Nanobody changes against a DUF2493 domain-containing protein

The target is a DUF2493 domain-containing protein from Pelotomaculum sp.

Target sequence: MIVIICGDRNWTDEDTIDEYIKTLPPNSTIIHGNYRGVDKKAAKLGTLRGHRVIPMDAEWSKYRRGAGPIRNRRMLEEGQPDLVVAFHDDLSRSKGTADMLGQAEARGIPTEVRRSKQY

Starting nanobody, numbered sequentially rather than by an antibody scheme: QLQLVESGGGLVQAGGSLRLSCTASGFANLMGWFRQGPGKEREFVASIARHGGTTYYADSVKGRFTISRDNAKNTLYLQMNSLKSEDTAVYYCAAARPSYVSETSSESGYNYWGKGTRVTVSS

The two are predicted to dock like this:
């Protein structure tokens, strides 16, 4: 299974990410944007559970404020994921996570959003 | 803006069947049906997720109603069998974009709504 994981750059709730990653078939692929928070935590947990982890950094020096959306498009085009999973309590506070979900939805790729335990 | 248009409501005798349809103007991850009977609050009926096709049903309709969707047509269906007078309501199509996995059976999980289609079950 190929999944994009994204979300809150200030996410601290590793348990919710691990609960999702536990459900993945063996030898799944996790694609992420390599930011702090959800991205880095998912990368660590995915590696520990034996999944393939593919970071895709935004090219801020090349594209400036367009770098995030361009990287998100790249993750969809090159990754061809089965699902996009976001970890965020309030999407109105994250343009980057909302953009990732919106691009997936425009392509007909399923999306899921998960909240923290404290929500 | 996602728009939802219901159809298929009408008058039916108890024990009969109806099929409701809802056409969406675009993609939605979670789609569902709610209903509001006379003098009652709007209640959950059924929903279906795009990923895996997972279905959720209110206990009052389980075994009698079947929810389905055609993703190519952006269309949601509700097959209602063994209808009872208690099923008399305005039925609303609802969709979530984005969709939270913890909010599949509550009104707060849905941010797009149709205008409803009336179903009357007579004895």
């Amino acid at each position: 299974m190929i999944v994009i994981i994204c979300g809150d750059r200030n996410w601290t709730d590793e348990d919710t990410i691990d609960e999702y990653i536990k459900t993945l078939p063996p030898n799944s692929t996790i694609i992420h944007g390599n930011y702090r928070g959800v991205d880095k935590k998912a990368a660590k947990l995915g590696t520990l559970r034996g999944h393939r982890v593919i970071p895709m950094d935004a090219e801020w020096s090349k594209y400036r404020r367009g770098a995030g959306p361009i990287r998100n498009r790249r993750m969809l085009e090159e990754g061809q994921p089965d699902l996009v999973v976001a970890f965020h309590d309030d999407l109105s506070r994250s343009k980057g996570t909302a953009d990732m979900l919106g691009q997936a939805e425009a392509r007909g790729i399923p999306t899921e959003v998960r909240r923290s335990k404290q929500y | 803006q996602l728009q939802l248009v219901e159809s298929g409501g009408g008058l039916v005798q108890a024990g009969g069947s109806l099929r409701l349809s809802c056409t969406a103007s675009g993609f939605a991850n979670l789609m569902g049906w709610f209903r509001q009977g006379p003098g009652k609050e709007r209640e959950f009926v059924a929903s279906i997720a795009r990923h895996g096709g997972t279905t959720y049903y209110a206990d009052s309709v389980k075994g009698r109603f079947t929810i389905s969707r055609d993703n190519a047509k952006n269309t949601l269906y509700l097959q209602m069998n063994s209808l009872k007078s208690e099923d008399t309501a305005v039925y609303y199509c609802a969709a979530a974009r984005p969709s939270y996995v913890s909010e599949t059976s509550s009104e707060s999980g849905y941010n797009y709504w149709g205008k409803g289609t009336r179903v009357t079950v007579s004895s």

All structures and outcomes here come from computer predictions of the interface, and none has been measured.

Step 1. Q: Would the binder bind better or worse after N29->T + S102->D? A: Far better, by prediction. In CDR1, T29 gives up asparagine's hydrogen bond to target E105, keeps those to target T111 and rests against target P110. In CDR3, serine only grazes target R115, whereas the negatively charged D102 forms a salt bridge with it. Either change could drive the gain, and both are carried forward.

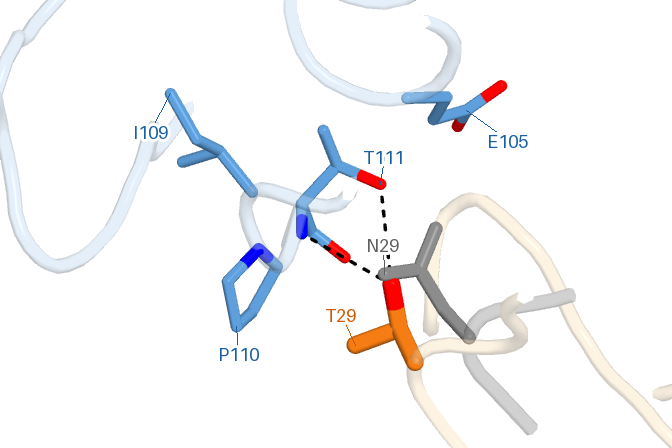
N29->T, with the old side chain in gray, the new one in orange and target E105, I109, P110 and T111 in blue. Here and below, any dashes link polar atoms that lie close in one sampled model; the discussion ignores those that don't recur across predictions.

Step 2. Q: In what direction, if any, would T29->Y move binding? A: Sharply downward, in the model. Threonine hydrogen-bonds to both the side chain and backbone of target T111, but with tyrosine the binder cannot be placed reliably. The ring is probably too large for this spot, so T29 stays.

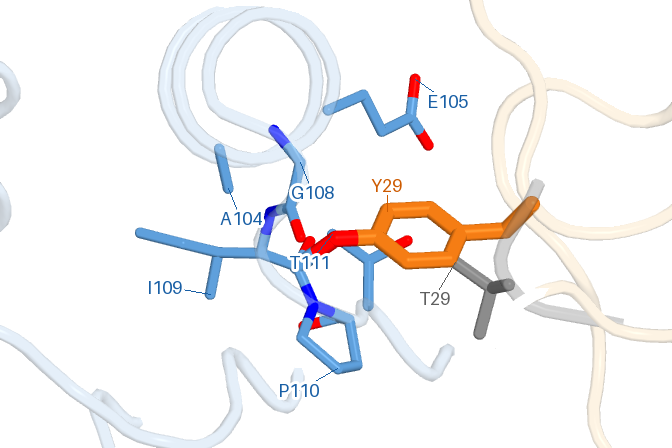
T29->Y beside target E105, P110 and T111.

Step 3. Q: So if I introduce P98->K + T104->V + Y110->F, does binding go down? A: No, it is predicted to go up. In CDR3, P98 touches target L101, T111 and V113. The longer K98 lies against target L91, L101 and T111 and forms a salt bridge with E105 on a target helix. Binder positions 104 and 110 make no lasting target contact before or after, which points toward the lysine without isolating it. All three changes join the best design so far.

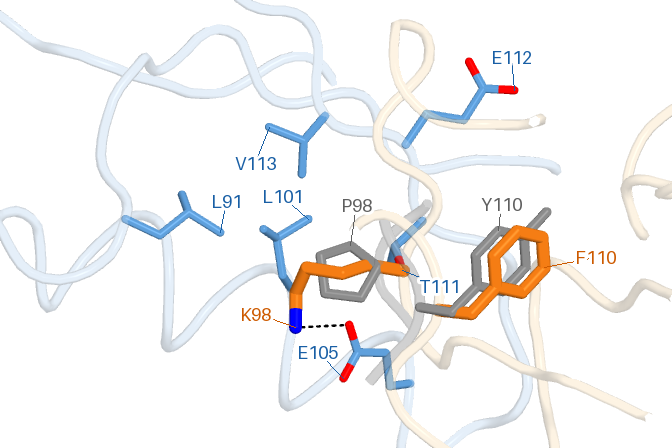
P98->K + Y110->F, with target L91, L101, E105, T111 and V113.

Step 4. Q: What's the effect of F27->P + T29->S + Y100->R on binding? A: Negative, and strongly so in the prediction. Binder F27 covers target E105, G108, I109 and P110, T29 bonds to the backbone of target T111, and Y100 leans on target V113 and R115. The variant has no dependable bound arrangement. Losing two aromatic rings is a plausible cause, though this step cannot separate the three changes. The set is dropped.

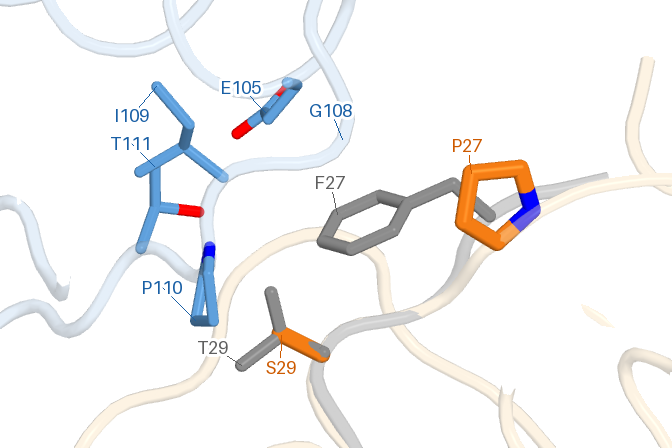
F27->P + T29->S overlaid on the earlier design's pose, near target E105, G108, P110 and T111.

Step 5. Q: Would the binder bind better or worse after K98->S + S99->F? A: Far worse, according to the model. S98 hydrogen-bonds to target E105 and T111 but lacks lysine's salt bridge and leucine contacts. F99 touches target E112 and keeps the backbone pairing with target V113, while losing that with T111. The new contacts apparently do not repay the losses, and neither change is kept.

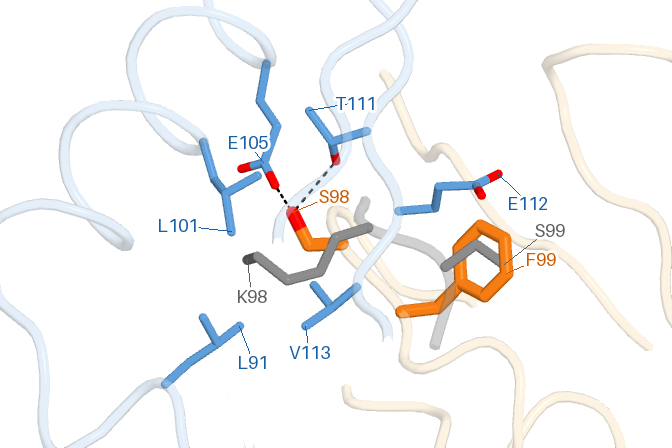
K98->S + S99->F among target L91, L101, E105, E112 and V113.

Step 6. Q: In what direction, if any, would K98->S alone move binding? A: Steeply downward, as computed. No trustworthy complex emerges. Serine is short and neutral, so it presumably cannot replace a lysine that both reaches target L91 and L101 and pairs with the charge of target E105. K98 stays.

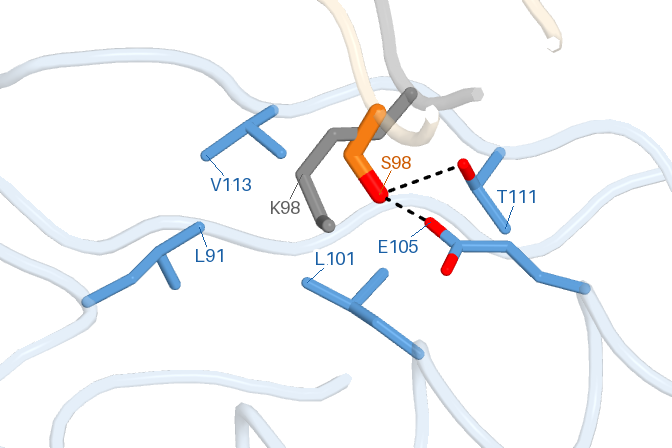
K98->S with target L91, L101 and E105.

Step 7. Q: If I introduce T29->L + Y100->L, does binding go down? A: Yes, predicted binding drops a long way, and the binder's placement becomes uncertain. L29 has no hydroxyl to offer target T111, and L100 lacks the flat ring that lies against target V113 and R115. Either loss could matter, and both changes are discarded.

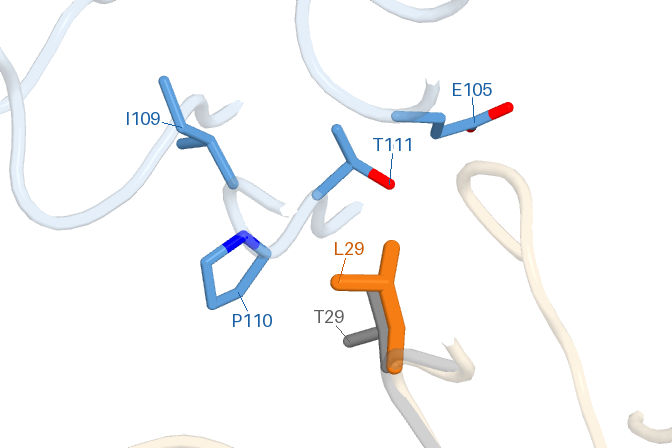
T29->L superimposed on the earlier design's pose, by target P110 and T111.

Step 8. Q: What's the effect of R97->N on binding, in brief? A: Strongly negative, the model says. In CDR3, R97 lies against target E105 and bonds through its backbone to target T111. Asparagine gives no reliable structure to inspect. It has the same backbone, so arginine's reach or its positive charge near the glutamate is the likelier loss. R97 remains.

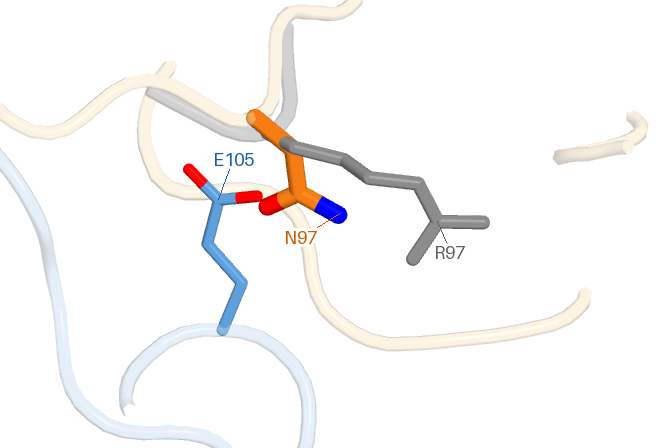
R97->N laid onto the earlier design's pose, next to target E105.

Step 9. Q: Would the binder bind better or worse after T29->S alone? A: Better, as predicted. In the best design so far, T29 touches target P110 and bonds only to the backbone of target T111, its bond to that side chain having gone in step 3. S29 gives up the P110 contact and makes both hydrogen bonds. Without the methyl group, the hydroxyl may orient more freely. S29 is carried forward, and its result suggests that the other changes account for step 4.

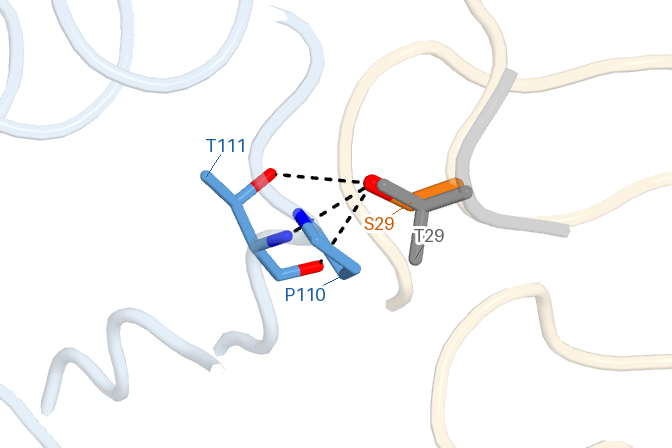
T29->S beside target P110 and T111.

Step 10. Q: Which way, if at all, would Y100->K move binding? A: Far downward, in the prediction. Tyrosine sits against target V113 and R115, whereas the lysine variant finds no convincing fit. Lysine removes the ring and may also be repelled by that arginine. Y100 stays.

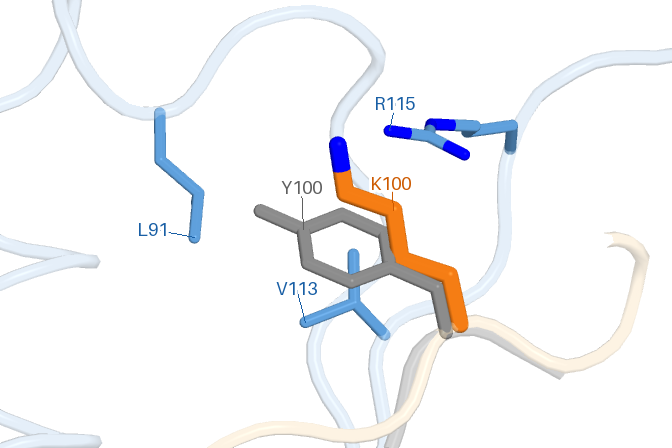
Y100->K overlaid on the earlier design's pose, with target L91, V113 and R115.

Step 11. Q: So if I introduce Y100->N, does binding go down? A: Yes, it is expected to fall sharply. Again the model cannot settle on a complex, and the change is dropped. Asparagine is neutral, so repulsion cannot be the whole story here. Lost packing against target V113 and R115 would explain both results.

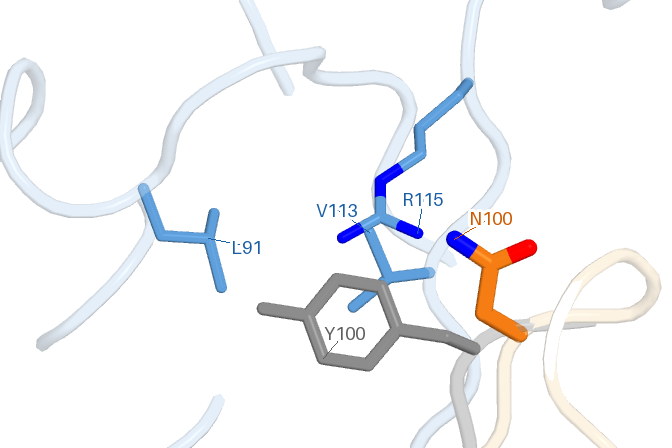
Y100->N placed on the earlier design's pose, near target L91, V113 and R115.

Step 12. Q: What's the effect of Y100->S on binding? A: Negative, by a large computed margin. Serine has a hydroxyl, as tyrosine does, yet yields no credible binding position. Target V113 and R115 seem to need the ring's reach and broad surface, so Y100 is retained.

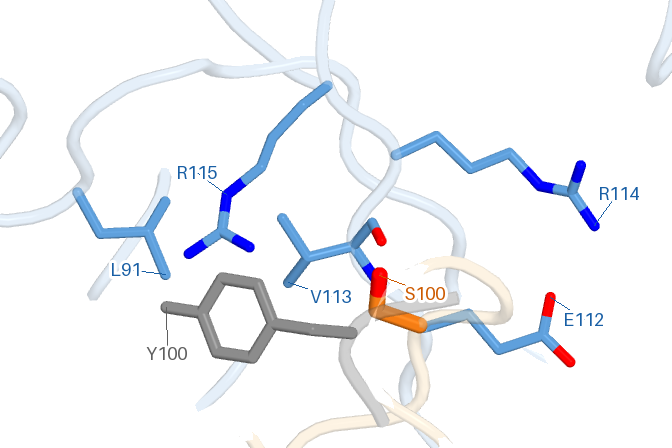
Y100->S superimposed on the earlier design's pose, with target L91 and E112 through R115.

Step 13. Q: Would the binder bind better or worse after Y100->R + D102->Y? A: Much worse, by prediction, with no clear bound structure. Binder Y100 and D102 both engage target R115, one by packing and the other by a salt bridge. The variant swaps the first for a like charge and the second for a neutral ring, and either could hurt. Neither is kept.

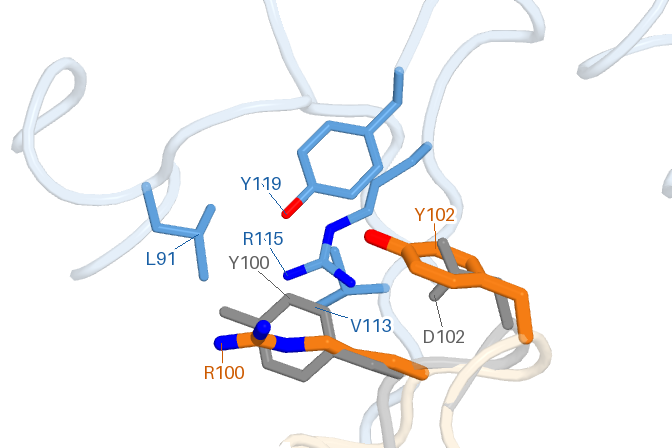
Y100->R + D102->Y laid onto the earlier design's pose, by target V113, R115 and Y119.

Step 14. Q: In what direction, if any, would K98->V + V101->R + E103->L move binding? A: Sharply downward, as modelled. V98 still touches target E105 but loses the salt bridge and the contacts with target L91, L101 and V113. R101 keeps valine's contacts along the target strand while bringing a positive charge close to target R114. L103 only brushes target R115, where glutamate forms a salt bridge. Each change appears to worsen the charge match, though their shares are unknown, and all are dropped.

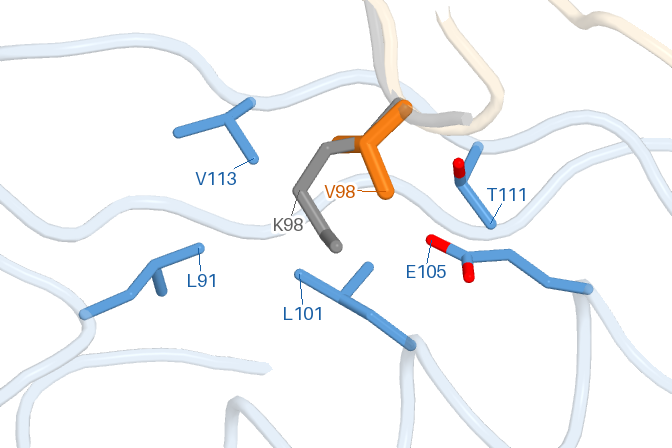
K98->V among target L91, L101, E105 and V113.

Step 15. Q: If I introduce K98->I, does binding go down? A: Yes, predicted binding drops. Isoleucine keeps contact with target L101, E105 and V113 but loses target L91 and the salt bridge, and binder F27 also leaves target E105. The retained packing may explain why the penalty is milder than for serine. K98 stays.

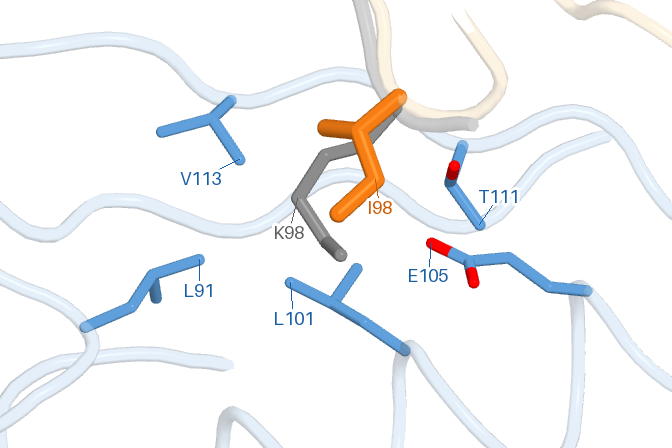
K98->I with target L91, L101, E105 and V113.

Step 16. Q: What's the effect of F27->Y on binding, in brief? A: Strongly negative, in the model. Y27 gains a hydrogen bond to the backbone of target I109 and still touches target G108 and I109, but it loses target E105 and P110. Accommodating the hydroxyl may shift the ring off a surface that phenylalanine covers well. F27 is kept.

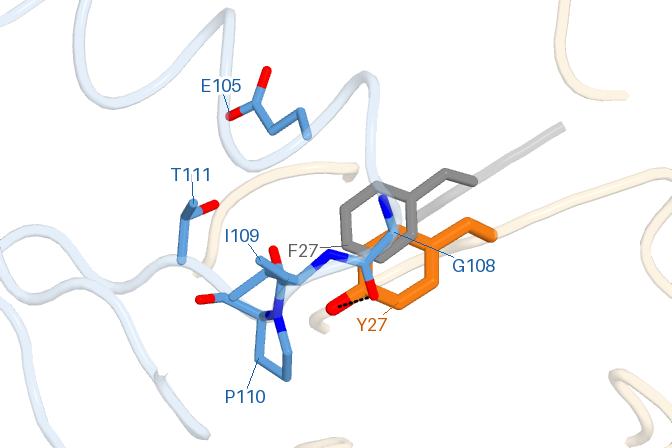
F27->Y against target E105, G108, I109 and P110.

The best design overall is the one from step 9. It carries N29->S + P98->K + S102->D + T104->V + Y110->F and is predicted to bind far better than the start, with a confidently modelled interface.

Final sequence: QLQLVESGGGLVQAGGSLRLSCTASGFASLMGWFRQGPGKEREFVASIARHGGTTYYADSVKGRFTISRDNAKNTLYLQMNSLKSEDTAVYYCAAARKSYVDEVSSESGFNYWGKGTRVTVSS

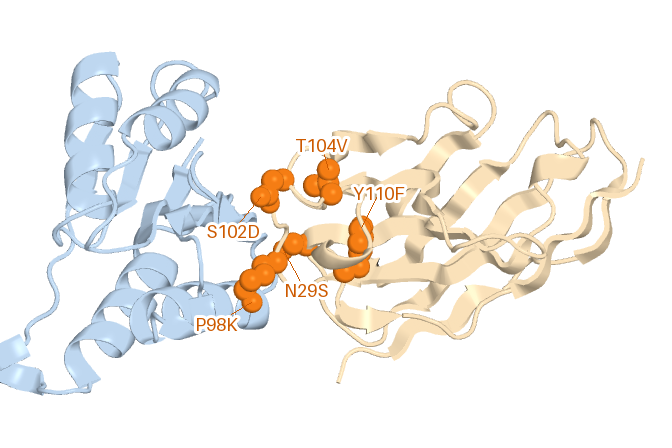
The whole final complex, with the target pale blue, the binder pale orange and side chains that differ from the start as orange spheres.

Against this target, the predictions favor a binder whose CDR3 pairs its backbone, through S99 and V101, with the target strand at T111 and V113. Facing target E105, they favor long, positive side chains at binder 97 and 98, with lysine at 98 supplying both packing and a salt bridge. Facing target R115, they favor tyrosine at binder 100 and acidic residues at 102 and 103, although the acids are tested only alongside other changes. In CDR1, they favor phenylalanine at 27 over the target loop around P110, and a small hydroxyl residue at 29, preferably serine, to bond with target T111. Binder R50 and H51 in CDR2 also touch that loop but are never varied.

The predictions argue against bulk at binder 29, a hydroxyl on the ring at 27, short or neutral replacements at 97 and 98, and loss of the ring at 100. More tentatively, they disfavor positive charge near target R114 and R115.